# Nanobody variants against CutA

The target is the divalent-cation tolerance protein CutA from Ornithinimicrobium.

Target sequence: MSDRNPLLEEVGTSPLVEIRVSAPDAEAAHAMAKEIVGANLAACVQCLGPMTSVYSWKGEVHQATEWLLLIKTTADMFQSVSDLVMKRHRYAVPEIVAVPVSHALSSYSAWVRDSVLSPSEGGR

Starting nanobody, numbered sequentially along the chain: QLQLVESGGGLVQAGGSMRLSCAASRNTDYYQMGWHRQAPGKQRELVAKIYLDATKYADSVKGRFTISRDNTKNTVYLQMNSLKVEDTAVYYCAARDVWTGEEYWGQGTQVTVSS

The two are predicted to dock like this:
Amino acid sequence: MSDRNPLLEEVGTSPLVEIRVSAPDAEAAHAMAKEIVGANLAACVQCLGPMTSVYSWKGEVHQATEWLLLIKTTADMFQSVSDLVMKRHRYAVPEIVAVPVSHALSSYSAWVRDSVLSPSEGGR
Amino acid sequence: QLQLVESGGGLVQAGGSMRLSCAASRNTDYYQMGWHRQAPGKQRELVAKIYLDATKYADSVKGRFTISRDNTKNTVYLQMNSLKVEDTAVYYCAARDVWTGEEYWGQGTQVTVSS
């Protein structure tokens, strides 16, 4: 048997993910999106909103109007994206989750991987 | 506006090591910092770049070169190990404003690797 999936056999490649981050307003969403893409932490960030978030906090139900960032990147960029969001976000516990991409067009996958940095391996 | 000054270049034997430094005139928090090089008769090429703790390296230097930064000194480093004659080039420090896309360049430092 030699019918291995070429994408699964690529040495040194990280799986694709979509990172989801909630922002309190459009200005914050757009600013983070521009910094994330401009710094090569993601190939693309889609900003969706306004959305209504309903959530429980300290025993009470709250409602807020928010914006959702859909960040197209690789799994190994999760920490770098999270660090940036934590630096810019005002929440004590911002929503930052990654959703794996199970399938993607190969040219899309290549584009995403070509667009991003990698985690630091040195320098202290 | 933003000024970049490279140092640390010179002559080194093949297999040797060298560390380049790039001092920035102000805080580089919103700048993607990097090193590029230009060998005689060749186009300038990316060597390494860094933003926060995320990096990218040219394939030709992976495993041998390490980019790092010291935020307290507004300085970016390139540690070059296992140097080859093919690494001979002028090395330039570069900064790109992640918001505007504006690029800033140093004057370059010569690295010569002798066999």

All structures and binding outcomes here are computed predictions, and none has been measured.

Step 1. V98P probably binds far more loosely than the starting design, which remains the reference, the best design so far. The binder's Val98, in the CDR3 loop, rests against Glu35, Gly38 and Ala39 on a target helix. The proline variant cannot be placed reliably on CutA, so its contacts are unknown. Proline restricts the backbone and may bend the loop out of shape.

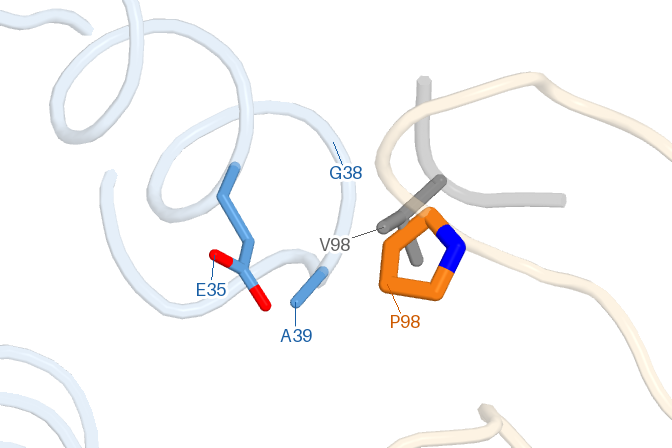
V98P beside target Glu35, Gly38 and Ala39, with the old side chain in gray, the new one in orange and target residues in blue. These views use one predicted model apiece and draw its polar contacts as dashes; the discussion ignores those that don't recur across predictions.

Step 2. With T55Y installed, the nanobody is predicted to be an inferior binder, so threonine stays. Thr55, in CDR2, makes a backbone-to-backbone hydrogen bond with target Ser118 and lies against Ser120. The variant has no dependable bound structure, but a bulky ring could make it harder for the backbones to meet.

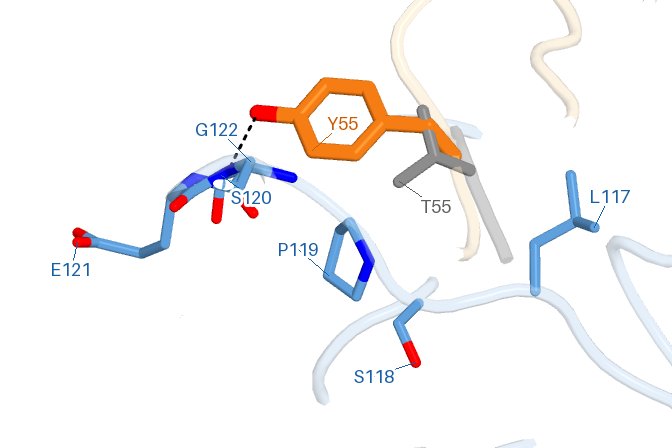
T55Y with the target stretch from Leu117 to Gly122.

Step 3. Under W99F, the interface is expected to become stronger, and this variant becomes the reference. In CDR3, Trp99 touches target Ala31 and Lys34, whereas Phe99 sits against Lys34 and Glu35. Lysine and glutamate have hydrocarbon stems below their charged tips, and the smaller ring may fit these more snugly.

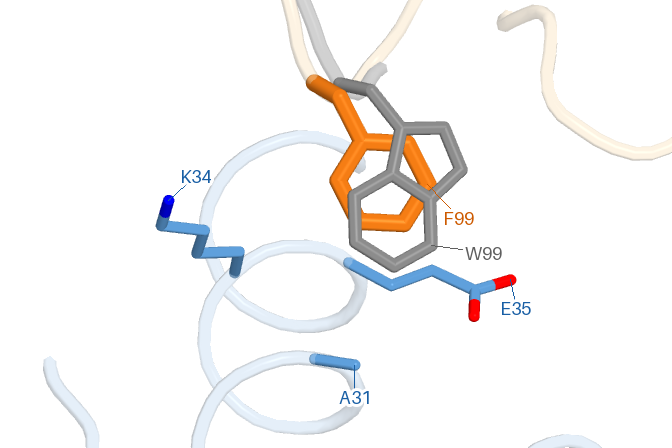
W99F beside target Ala31, Lys34 and Glu35.

Step 4. For this binder, Y30N greatly hinders predicted binding and is dropped. Tyr30, in CDR1, lies against target Glu35 and Arg88 and hydrogen-bonds to Arg88. Asparagine keeps a bond to Arg88 but loses the packing, and the binder's Asp29 loses its salt bridge to that arginine. New contacts from binder Tyr51 and Asp53 do not compensate, which suggests that the ring matters more than the hydrogen bond.

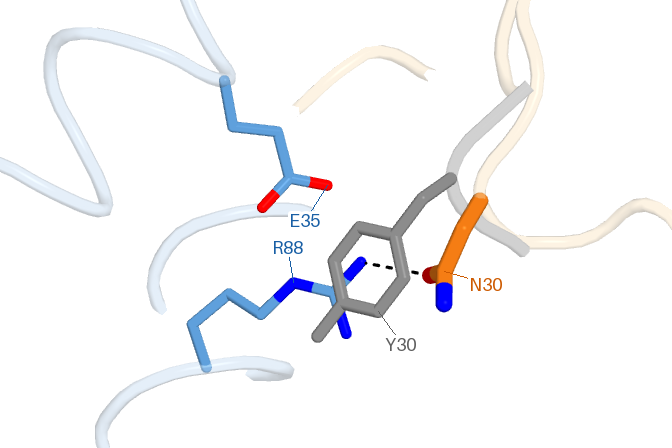
Y30N with target Glu35 and Arg88.

Step 5. Y51L is probably a far looser binder than the reference, which stands. Tyr51, in CDR2, hydrogen-bonds to target Glu35 and nestles against Glu35 and Ala39. The variant's placement is uncertain. Leucine is hydrophobic but has neither the hydroxyl nor the flat ring, and either absence could matter.

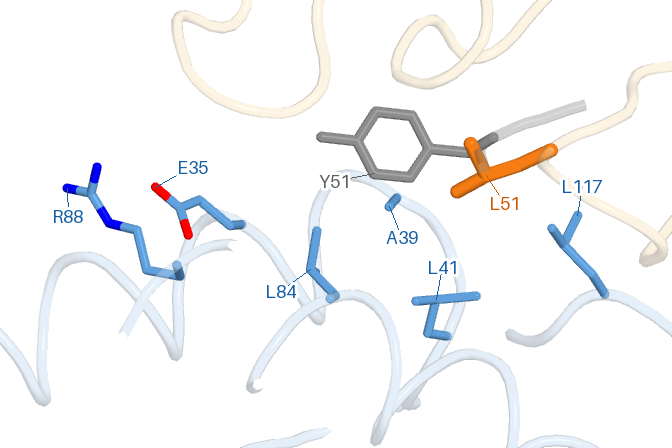
Y51L among target Glu35, Ala39, Leu41, Leu84, Arg88 and Leu117.

Step 6. With Y51N in place, the nanobody is expected to be a greatly inferior binder, and tyrosine is kept. Again, no trustworthy complex emerges to compare with Tyr51's contacts at target Glu35 and Ala39. Asparagine can form hydrogen bonds but is much shorter. Taken with leucine, it suggests that this position needs reach, ring surface and a polar tip together.

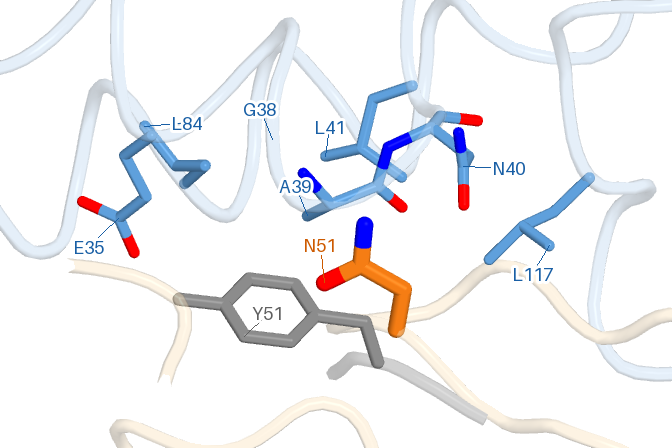
Y51N laid onto the earlier design's pose, near target Glu35, Ala39, Leu41 and Leu84.

Step 7. Under Y30R, the modelled interface becomes much weaker, leaving the reference unchanged. Where Tyr30 leans on target Glu35 and Arg88, arginine finds no lasting partner. Binder Asp29 also loses its salt bridge to target Arg88, and binder Phe99 its contact with target Lys34. Like asparagine, arginine lacks the aromatic ring, and repulsion from Arg88 may offset any attraction to Glu35.

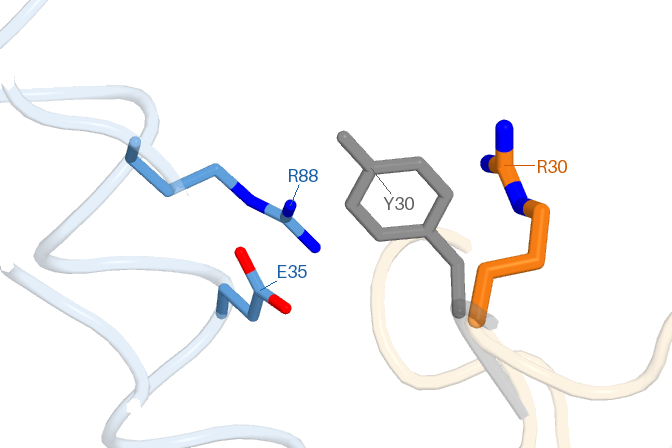
Y30R with target Glu35 and Arg88.

Step 8. R96W is predicted to hinder binding severely and is not kept. Arg96, in CDR3, hydrogen-bonds to the backbone of target Gly38 and to Asn40, where a helix gives way to a loop. Tryptophan makes no consistent contact with CutA. Its rigid ring probably cannot deliver a hydrogen-bond donor to the spot that flexible arginine reaches.

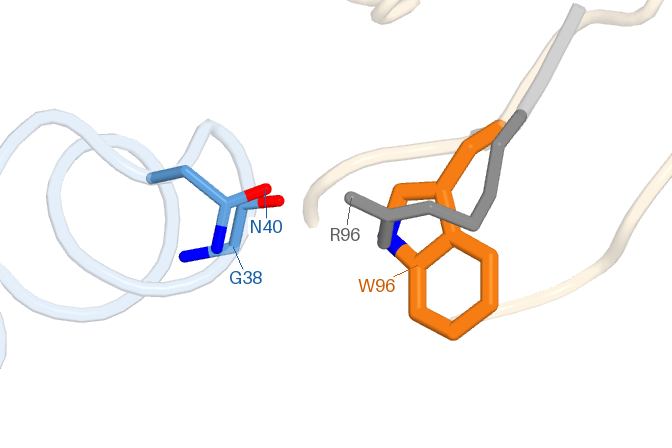
R96W beside target Gly38 and Asn40.

Step 9. A54M probably binds far more loosely than the reference, so alanine stays. Ala54, in CDR2, touches target Leu117. Methionine keeps that contact and also reaches Leu41, Met77, Ser80 and Ser118, while the salt bridge from binder Asp29 to target Arg88 disappears. The local contacts do not explain the drop, though making room for a larger side chain may strain the fit elsewhere.

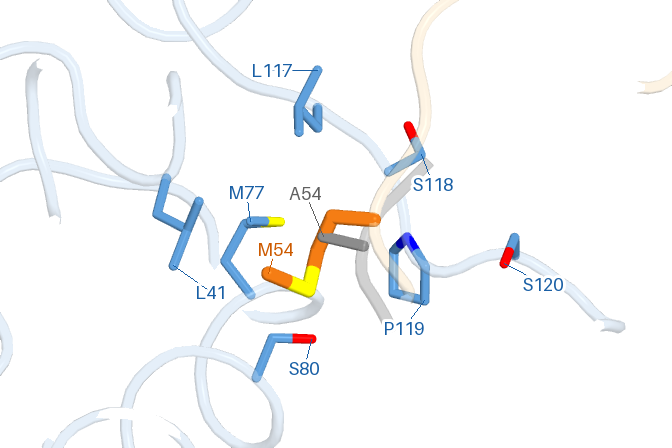
A54M among target Leu41, Met77, Ser80, Leu117 and Ser118.

Step 10. With V98L installed, the design is predicted to be a far poorer binder and is set aside. Valine's contacts with target Glu35, Gly38 and Ala39 give way to an uncertain binding arrangement. Glycine and alanine let a partner come close to the helix backbone, so compact, beta-branched valine may fit there in a way that neither leucine nor proline can.

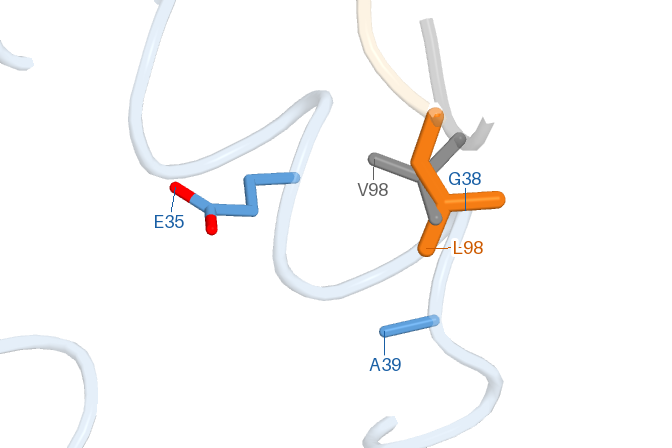
V98L beside target Glu35, Gly38 and Ala39.

Step 11. Under F99D, the interface is expected to weaken sharply, and the reference keeps Phe99. That ring covers target Lys34 and Glu35, whereas the aspartate variant cannot be positioned with confidence. Aspartate removes the aromatic surface that phenylalanine and tryptophan share, and its negative charge may be unwelcome near Glu35 despite the neighbouring lysine.

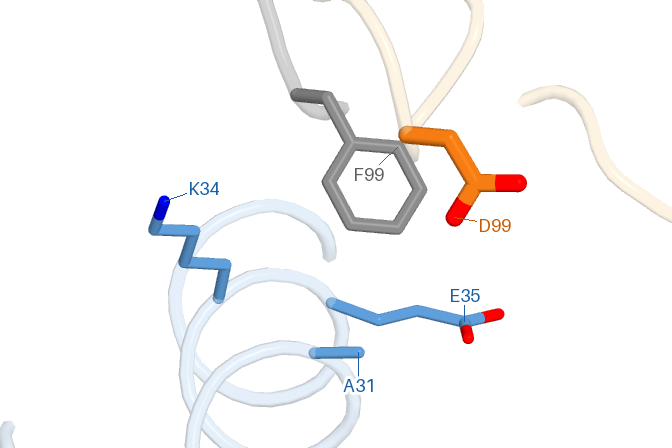
F99D with target Ala31, Lys34 and Glu35.

Step 12. For this binder, D53S helps predicted binding and joins W99F in the reference. Asp53, in CDR2, holds a negative charge close to the target's own Asp83. Serine instead hydrogen-bonds to Asp83 and Ser80 while keeping the backbone bond to target Ser120. Trading repulsion for hydrogen bonds likely explains the gain, which comes even though binder Tyr30 loses its hydrogen bond to target Arg88.

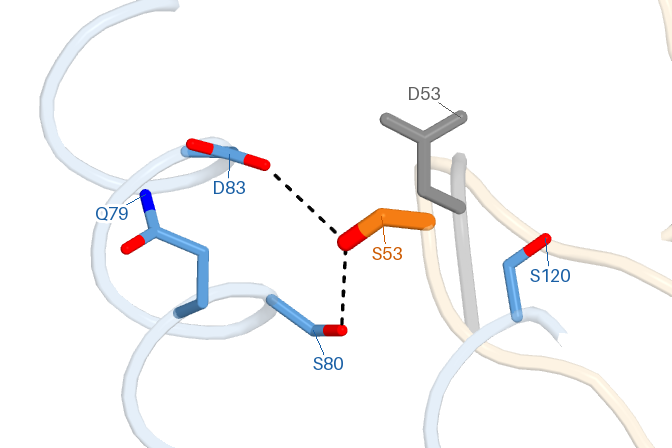
D53S among target Gln79, Ser80, Asp83 and Ser120.

Step 13. R96Q is probably looser in its binding than the reference and is not carried forward. In this reference, Arg96 hydrogen-bonds to the backbone of target Gly38, but glutamine holds no stable contact. It can donate hydrogen bonds too, so its shorter reach or missing charge is the likely problem.

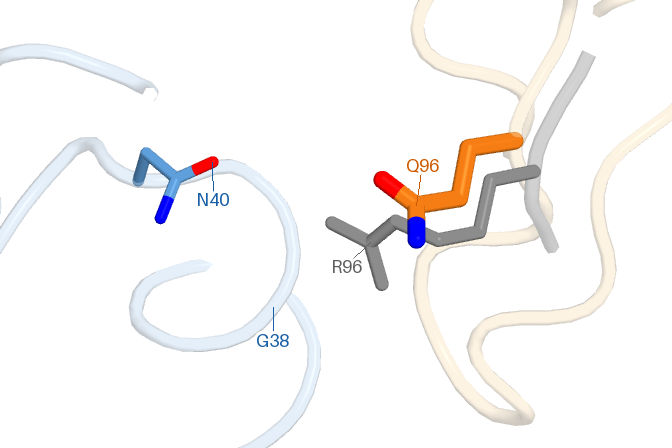
R96Q beside target Gly38 and Asn40.

Step 14. With L52F installed, the nanobody is predicted to be a superior binder and becomes the reference. Leu52, in CDR2, touches only target Leu84, while phenylalanine spreads along that helix over Ser80, Asp83, Leu84 and Lys87. Binder Tyr51 gains contact with target Leu41 and a hydrogen bond from its own backbone to Ser80. Binder Ser53 shifts its bond with Ser80 to that residue's backbone. The broader ring seems to fill available space and help seat its neighbours.

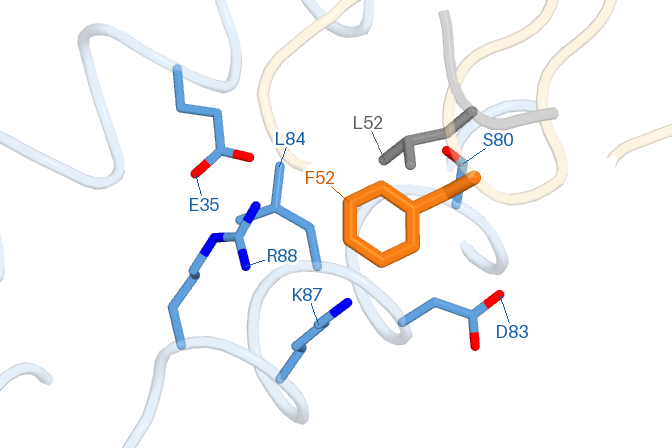
L52F with target Ser80, Asp83, Leu84 and Lys87.

Step 15. Under R96Y, the computed interface becomes much weaker, so arginine stays. Its hydrogen bonds to target Asn40 and the Gly38 backbone are replaced by a glancing touch on Gly38. CDR2 also rearranges its hydrogen bonds around target Ser80 and Ser120, and binder Phe52 loses contact with Ser80. Like tryptophan and glutamine, tyrosine appears unable to reproduce arginine's bonding at the helix end.

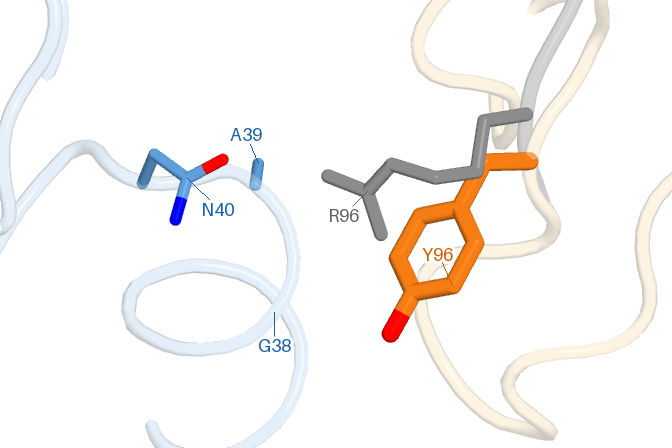
R96Y beside target Gly38, Ala39 and Asn40.

Step 16. A54Y is expected to hinder binding greatly, and the reference holds. Here Ala54 sits against target Met77 and Leu117. Tyrosine touches Leu41 and Met77 and hydrogen-bonds to the backbone of target Val116, but the nanobody shifts on CutA. Binder Phe52 gains contact with target Arg88, while binder Asp29, Lys49 and Tyr51 lose their links to target Lys87, Leu117 and Leu41, respectively. As with methionine, extra bulk seems to buy local contacts at the expense of the wider fit.

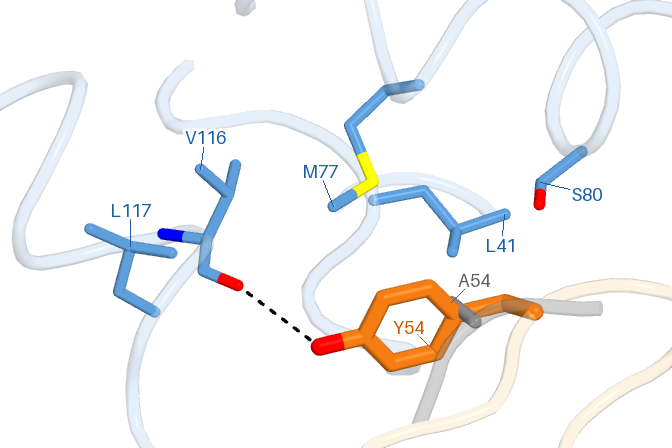
A54Y among target Leu41, Met77, Ser80, Val116 and Leu117.

The best design overall carries W99F, D53S and L52F. It is predicted to bind far better than the starting nanobody, and its interface is modelled with confidence.

Final sequence: QLQLVESGGGLVQAGGSMRLSCAASRNTDYYQMGWHRQAPGKQRELVAKIYFSATKYADSVKGRFTISRDNTKNTVYLQMNSLKVEDTAVYYCAARDVFTGEEYWGQGTQVTVSS

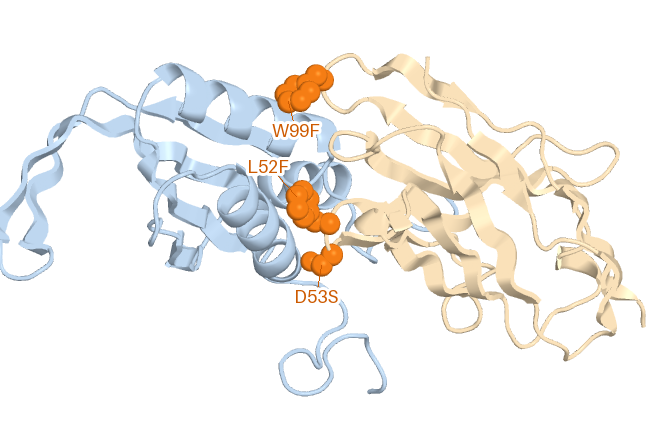
The whole final complex, with CutA in pale blue, the nanobody in pale orange and the substituted side chains Phe52, Ser53 and Phe99 as orange spheres.

So what does CutA want from a binder? The predictions favor aromatic rings laid against its helices. The binder's Phe99 covers target Lys34 and Glu35, where it is preferred to tryptophan, and Phe52 covers the target helix from Ser80 to Lys87 more fully than leucine does. Binder Tyr30 spans target Glu35 and Arg88, while Tyr51 combines a hydrogen bond to target Glu35 with packing against Glu35, Ala39 and Leu41.

Around these rings, the predictions favor polar side chains matched to their partners. Binder position 96 calls for arginine, which reaches target Asn40 and the Gly38 backbone. Position 53 does better with a small, neutral hydrogen-bond donor facing target Asp83. Binder Asp29 forms salt bridges with target Lys87 and Arg88, and binder Gln32 bonds to target Ala39 and Asn40, although no substitution tests either one.

Where the chains come close, the predictions favor keeping the binder's compact Ala54, Thr55 and Val98. They argue against added bulk at those positions, proline at 98, giving up the rings at 30, 51 or 99, and placing an acid beside target Asp83 or Glu35. Extra contacts accompany a predicted gain at position 52 but large predicted losses at 54, so a bigger side chain is best judged by what happens across the whole interface.